# Side-chain swaps in a nanobody against sulfur reductase DrsE

The surface this nanobody covers on DrsE, a sulfur reductase from Thermoprotei, consists of two helices and the loops that follow them. It is mostly polar and charged, with a small hydrophobic patch.

Target sequence: MYRIVVQINDAEKLASSLNSVINLRNDLQDAEIEVVFHQSAIKALLKNGNFVNTINDLISHRITVVGCRNSLNSQRLTEDMLLQGVKVVQAGVGEIVRKQAEGWIYLKL

Starting nanobody: EVQLVESGGGLVQPGRSLTLSCAASGFPVTGYAMGWYRQAPGKQRELVAAISFGRTKYADSVKGRFTISRDNAKNSIYLQMNSLRPEDTALYYCARELRFLLSGSATVWGQGTQVTVSS

Modelled complex:
């Protein structure tokens, strides 16, 4: 059983990046998957964004969705603007480093 | 305890339709790849339809005639079978998949429901 931490940071690639996460879950049904959204990609996690259904589907398929507070701040967004079920960490890159130190496989999408 | 219970099988005439249901307990169906299998007497069990993330896959022999769907509120999976043929006669099983593949990878099975298509 794999534990995988995924980095998504580019809003312009969100459609393809999220499709790859879906493919990852579909190929590895018993994997533990965490996806960290930071930089411009934090916008995918907004309640009123273009990816609400997709993010809710990821969560319902046992994927942990994490947002970066530093990215929220730089985008002038607040935590209460995010979808329910999204977790927030101070720094997305710090979360990715900690997961790798715990033995998680790192994947950039 | 993880369980799958199929229902809705029966005897039907060729060309008619039938809907199979699969009620899941112990886990949410929305979070997993789920499939419908069938096994005719003397044949190997085959995956005929699968669903994950609202995406579906079908065996060529049923494509265009069968539709897999799910109802998250009822924690259930369905197989709508249209234009039934005698060759569709089989014991039909609901399953939870390890991978979203037509080659099959079921890890949890139901007991099955019989579908018989004959005049």

Residues are numbered sequentially along each chain, without an antibody numbering scheme. The binder's CDR1 loop meets target Gln29, His61 and Arg62, CDR2 lies against the helices, and CDR3 follows the target from Asn26 to Asp30. All structures and outcomes here are computed predictions about the interface, not measurements. Each mutant is made from, and compared with, the best design so far, called the current lead.

## Mutant 1: E97L

The thing to know about E97L is that it greatly strengthens the predicted interaction. Both glutamate and leucine at this CDR3 position only graze target Gln29, so contacts do not explain the gain. Leucine may support the loop's shape better, and it is carried forward.

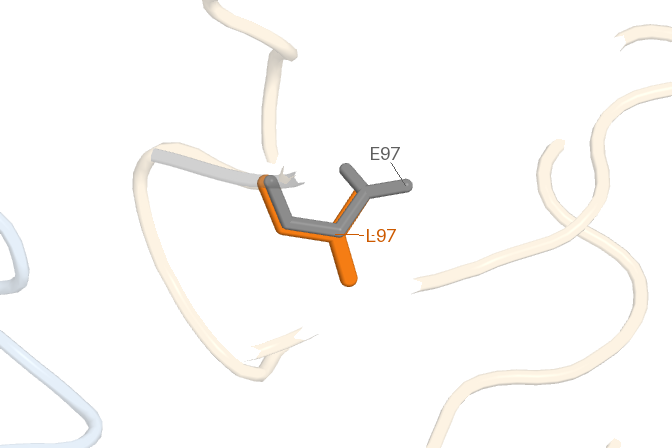
E97L, with the old side chain gray and the new one orange; target residues, blue in close-ups, are too distant to appear here. Here and below, any dashes link polar atoms that lie close in one sampled model; the text follows the consensus of the predictions, so the two can differ.

## Mutant 2: T30N

The predicted affinity conferred by T30N falls far below that of the current lead. Thr30 in CDR1 makes a backbone hydrogen bond to target His61. The mutant cannot be placed reliably on the target, which leaves the cause unclear.

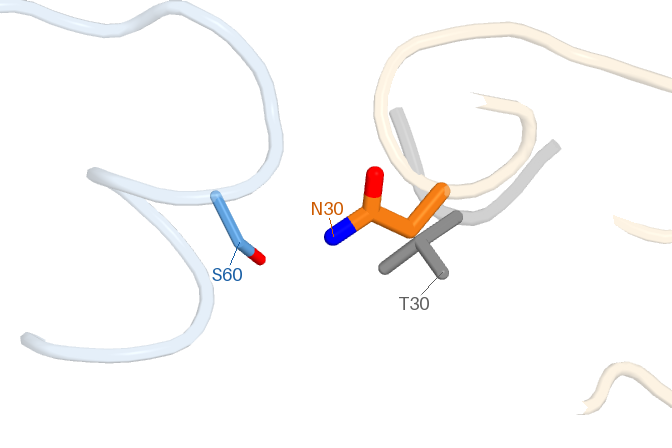
T30N beside target Ser60.

## Mutant 3: G31R

G31R: a much worse binder, by prediction. Gly31 in CDR1 forms a backbone hydrogen bond with target Arg62, whereas the mutant has no dependable pose. A long, positive side chain plausibly crowds this close approach and repels the target's arginine.

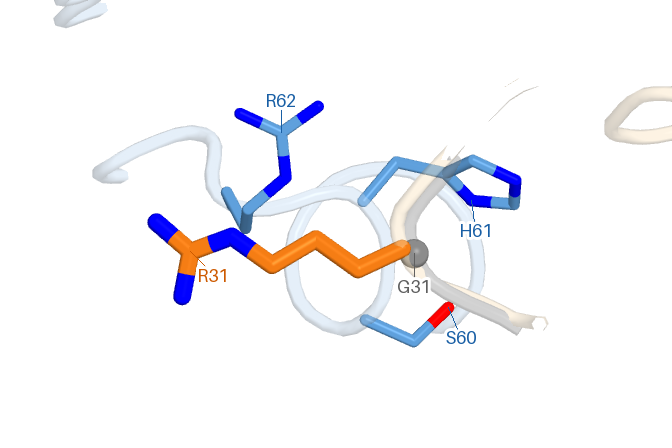
G31R overlaid on the earlier design's pose, with target Ser60, His61 and Arg62.

## Mutant 4: L97M

L97M is predicted to weaken the interaction greatly. Methionine keeps no consistent target contact, and its CDR3 neighbours let go: Leu98 loses its backbone bond to target Gln29, and Arg99 its packing and salt bridge with target Asp27. A new backbone bond from binder Phe53 to target Asn26 does not compensate. This suggests that Leu97 positions the loop.

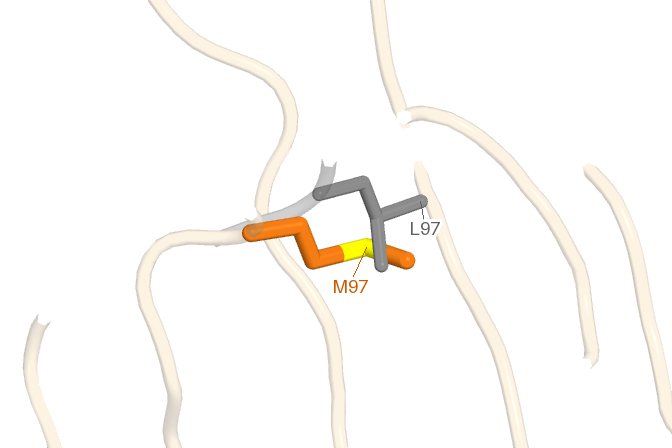
L97M, with no target residue near enough to draw.

## Mutant 5: T30S

With T30S, expected affinity trails far behind the current lead's. Serine keeps threonine's hydroxyl but lacks its methyl group, and the pose becomes uncertain. The original bond to target His61 uses the binder's backbone, so the effect may act indirectly, through CDR1's shape.

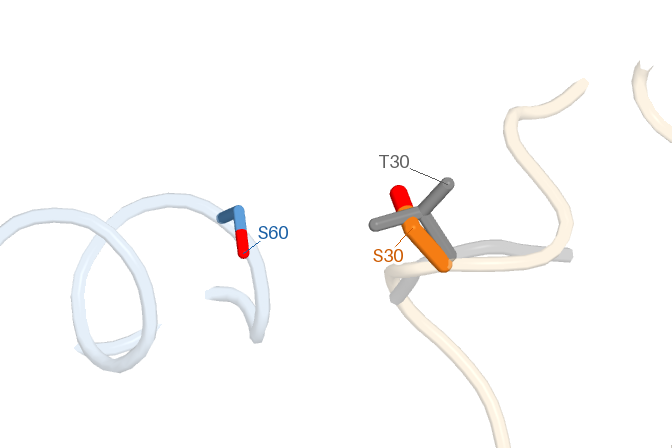
T30S next to target Ser60.

## Mutant 6: R99N

R99N: a far poorer predicted binder. Arg99 in CDR3 rests against target Asp27 and forms a salt bridge with it. Asparagine still touches that residue and hydrogen-bonds to its backbone, but a neutral bond apparently cannot replace the charge pair.

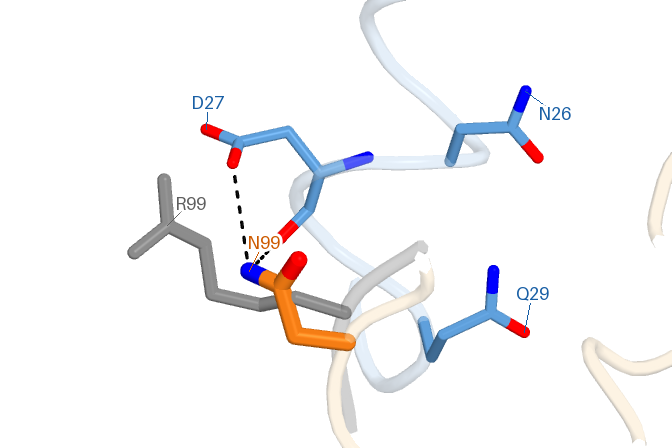
R99N with target Asn26, Asp27 and Gln29.

## Mutant 7: A33R

The point about A33R is that it sharply weakens the modelled interaction. Ala33 in CDR1 sits against target Gln29 and bonds to it through the backbone. Arginine yields no trustworthy pose, probably because it needs much more room than a methyl group.

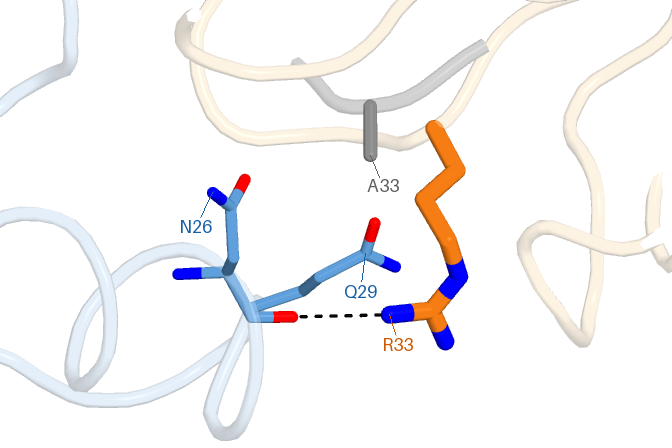
A33R with target Asn26 and Gln29.

## Mutant 8: G31H

The computed affinity of G31H lies well short of the current lead's, a large loss. The complex is too uncertain to confirm the backbone bond to target Arg62. Since largely neutral histidine fares like arginine, glycine's small size or backbone freedom probably matters more than charge.

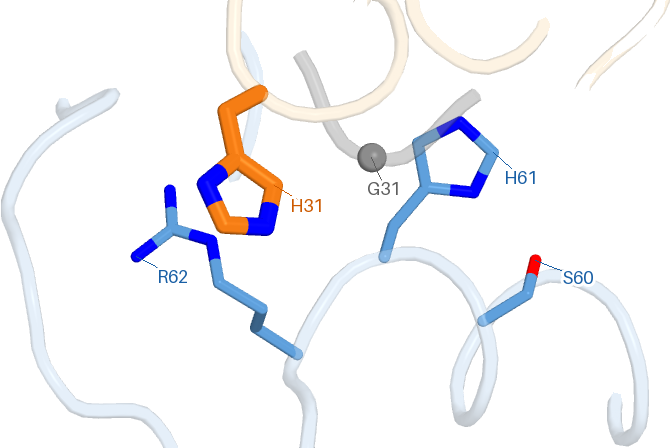
G31H near target Ser60, His61 and Arg62.

## Mutant 9: R99F

R99F: a much worse binder in the model. Phenylalanine offers bulk but cannot form the salt bridge to target Asp27, and no clear binding pose emerges. Taken with R99N, this points to a need for positive charge here.

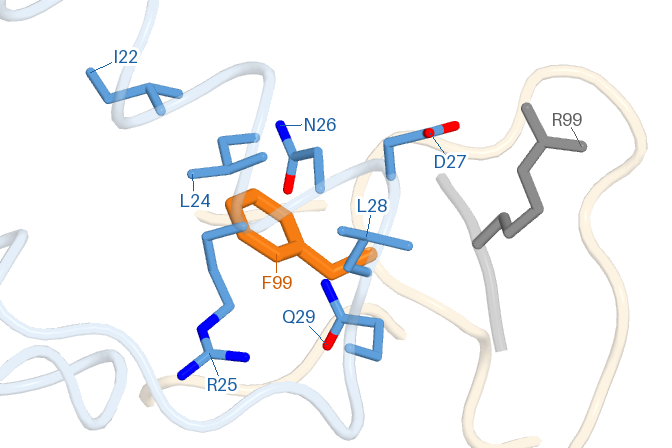
R99F overlaid on the earlier design's pose, with target residues including Asn26, Asp27 and Gln29.

## Mutant 10: T30P and F100M

Together, T30P and F100M greatly weaken the predicted interaction. In the lead, binder Thr30 bonds to target His61, while Phe100 in CDR3 lies against target Asn26 and pairs with its backbone. The mutant's placement is unresolved. Proline may strain CDR1, or methionine may pack less well than a ring, but the effects cannot be separated.

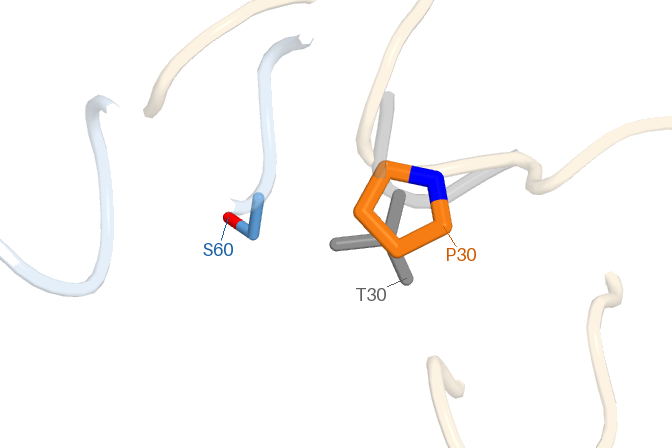
T30P beside target Ser60.

## Mutant 11: L101S

The predicted affinity conferred by L101S exceeds that of the current lead. Neither residue at this CDR3 position touches the target consistently, so contacts offer no explanation. A small polar side chain may simply suit the loop better. Ser101 joins Leu97 in the lead.

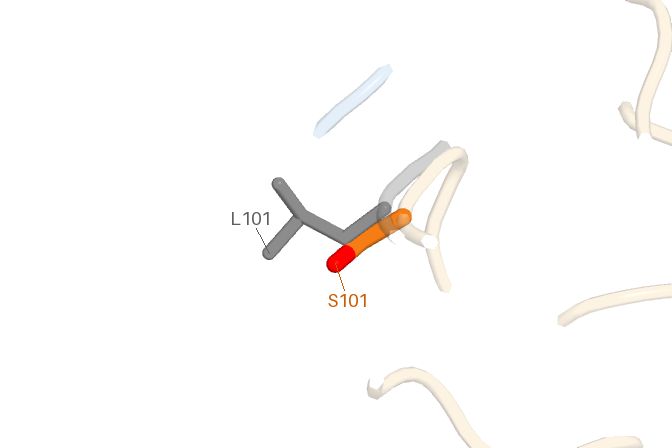
L101S, with no target residue within drawing distance.

## Mutant 12: F53H

F53H: a far weaker binder, as computed. Phe53 in CDR2 nestles among target Ile22, Arg25, Asn26, Asp57, Leu58 and His61, with a backbone bond to the last. Histidine gives no reliable pose; its smaller, polar ring presumably suits the hydrophobic isoleucine and leucine poorly.

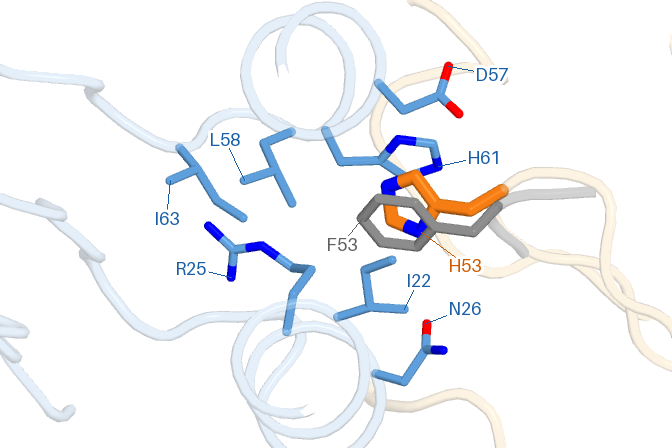
F53H overlaid on the earlier design's pose, with target residues including Ile22, Leu58 and His61.

## Mutant 13: F53H and R55E

Pairing F53H with R55E severely weakens the expected interaction. Besides changing the ring, it reverses the charge of Arg55 in CDR2, which hydrogen-bonds to target Asn19 and Asn23. The pose is uncertain, but F53H does that alone, so the contribution of R55E is unknown.

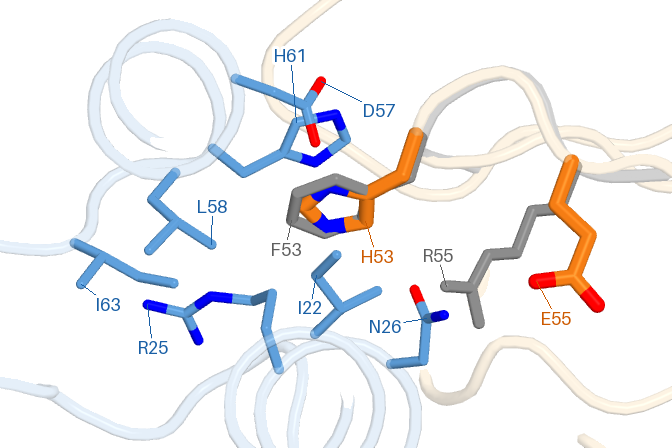
The F53H and R55E mutant, with target residues including Ile22, Arg25 and Asp57.

## Mutant 14: A33V

The modelled affinity of A33V trails that of the current lead. Valine preserves alanine's packing and backbone bond with target Gln29, but binder Leu98 no longer rests on target Asp30. The loss is milder than with arginine, consistent with a tight site where added bulk disturbs neighbours.

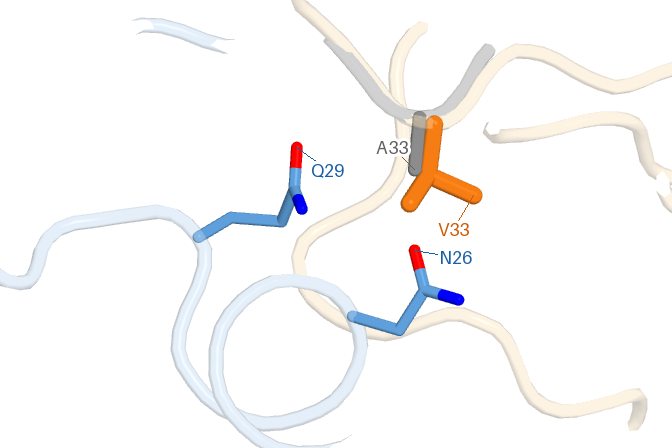
A33V with target Asn26 and Gln29.

## Mutant 15: T30N and G54S

T30N with G54S: a better predicted binder. Binder Asn30 retains the backbone bond to target His61, and Ser54 in CDR2 brushes target Asp57, where glycine had no lasting contact. T30N fared far worse in mutant 2, before Ser101 was present, and G54S is untested alone. Position 30 thus seems to depend on context, and neither swap can take sole credit. Both enter the lead.

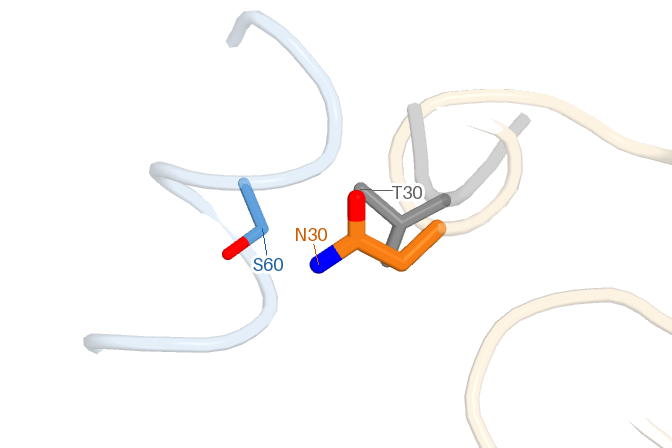
The T30N swap with target Ser60.

## Mutant 16: F53S

The thing to know about F53S is that it drastically weakens the computed interaction. Serine removes the ring that lies against target Ile22, Leu58 and their neighbours, and the binder has no well-defined position. As with histidine, lost hydrophobic packing is the likely cause.

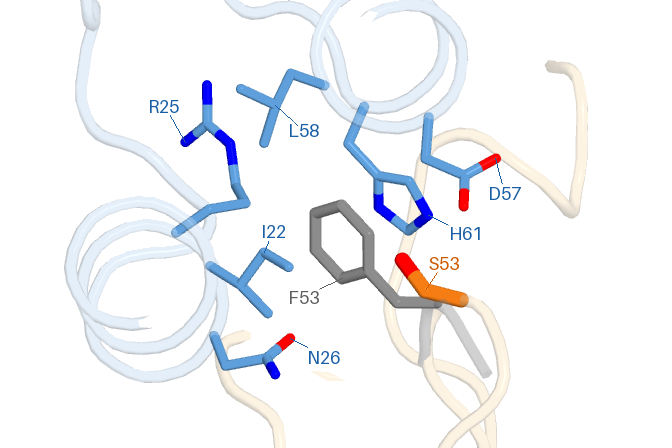
F53S overlaid on the earlier design's pose, with target residues including Ile22, Arg25 and Leu58.

## Mutant 17: L98S

Predicted affinity with L98S drops far below the current lead's. Leu98 in CDR3 pairs its backbone with that of target Gln29 and leans on target Asp30. Serine could make the same backbone bond, yet gives no dependable pose, suggesting that leucine's bulk holds this segment in place.

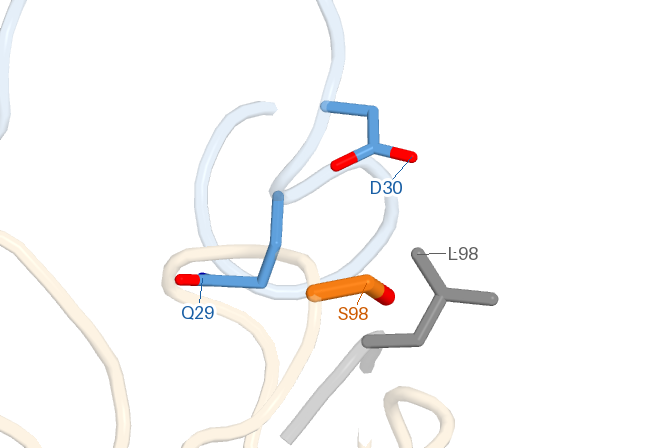
L98S overlaid on the earlier design's pose, with target Gln29 and Asp30.

## Mutant 18: Y32E

Y32E: a much poorer binder, by prediction. Tyr32 in CDR1 lies against target Arg62, and glutamate replaces that packing with a salt bridge. A charge pair must pay for shedding water, and here it seems worth less than the broad face of a ring.

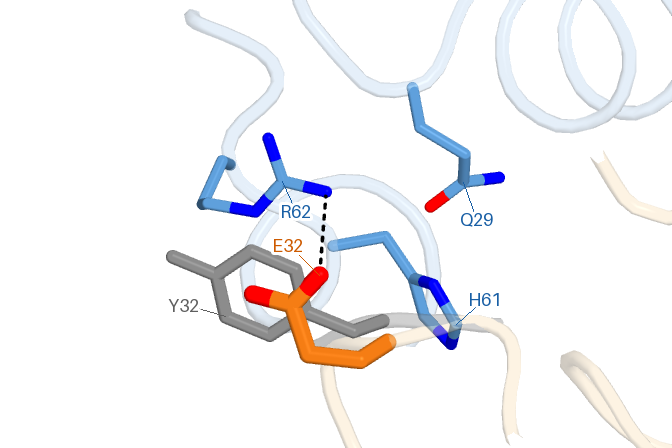
Y32E with target Gln29, His61 and Arg62.

## Mutant 19: A33Y and F53S

Combining A33Y and F53S greatly weakens the modelled interaction. One adds bulk beside target Gln29, the other removes the ring from the hydrophobic patch, and the pose is unresolved. F53S alone suffices for a large loss, so tyrosine's own effect cannot be judged.

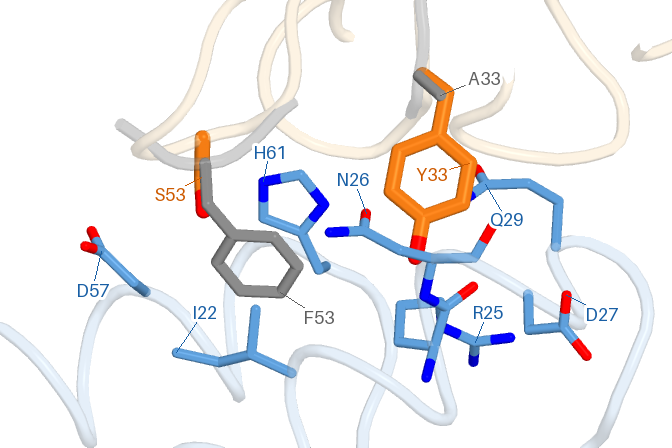
A33Y and F53S overlaid on the earlier design's pose, with target residues including Ile22, Gln29 and His61.

## What this target wants from a binder

The best design overall is mutant 15, which carries T30N, G54S, E97L and L101S. It is predicted to bind far better than the start, and its interface is modelled with confidence.

Final nanobody: EVQLVESGGGLVQPGRSLTLSCAASGFPVNGYAMGWYRQAPGKQRELVAAISFSRTKYADSVKGRFTISRDNAKNSIYLQMNSLRPEDTALYYCARLLRFSLSGSATVWGQGTQVTVSS

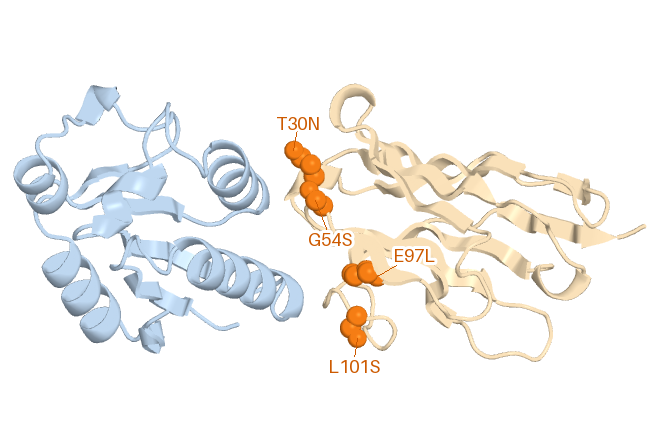
The whole final complex, with the target pale blue, the binder pale orange and side chains that differ from the start as orange spheres.

The predictions favor a hydrophobic ring at binder position 53, set against the target's helices, with binder Ser52 and Arg55 hydrogen-bonding to nearby target asparagines. In CDR1 they favor glycine at 31, tyrosine at 32 against target Arg62, and a small alanine at 33 against target Gln29. In CDR3 they favor leucine at 98 and a positive arginine at 99 facing target Asp27, while binder Leu98 and Phe100 pair with the target's backbone.

The predicted gains come from the margins of this interface: leucine at 97, serine at 101, and asparagine at 30 together with serine at 54. The swaps to avoid are those that add bulk at 31 or 33, put polar residues at 53 or 98, remove the charge at 99, or place glutamate at 32 or methionine at 97. Changing position 30 on its own is also disfavored in the cases tried.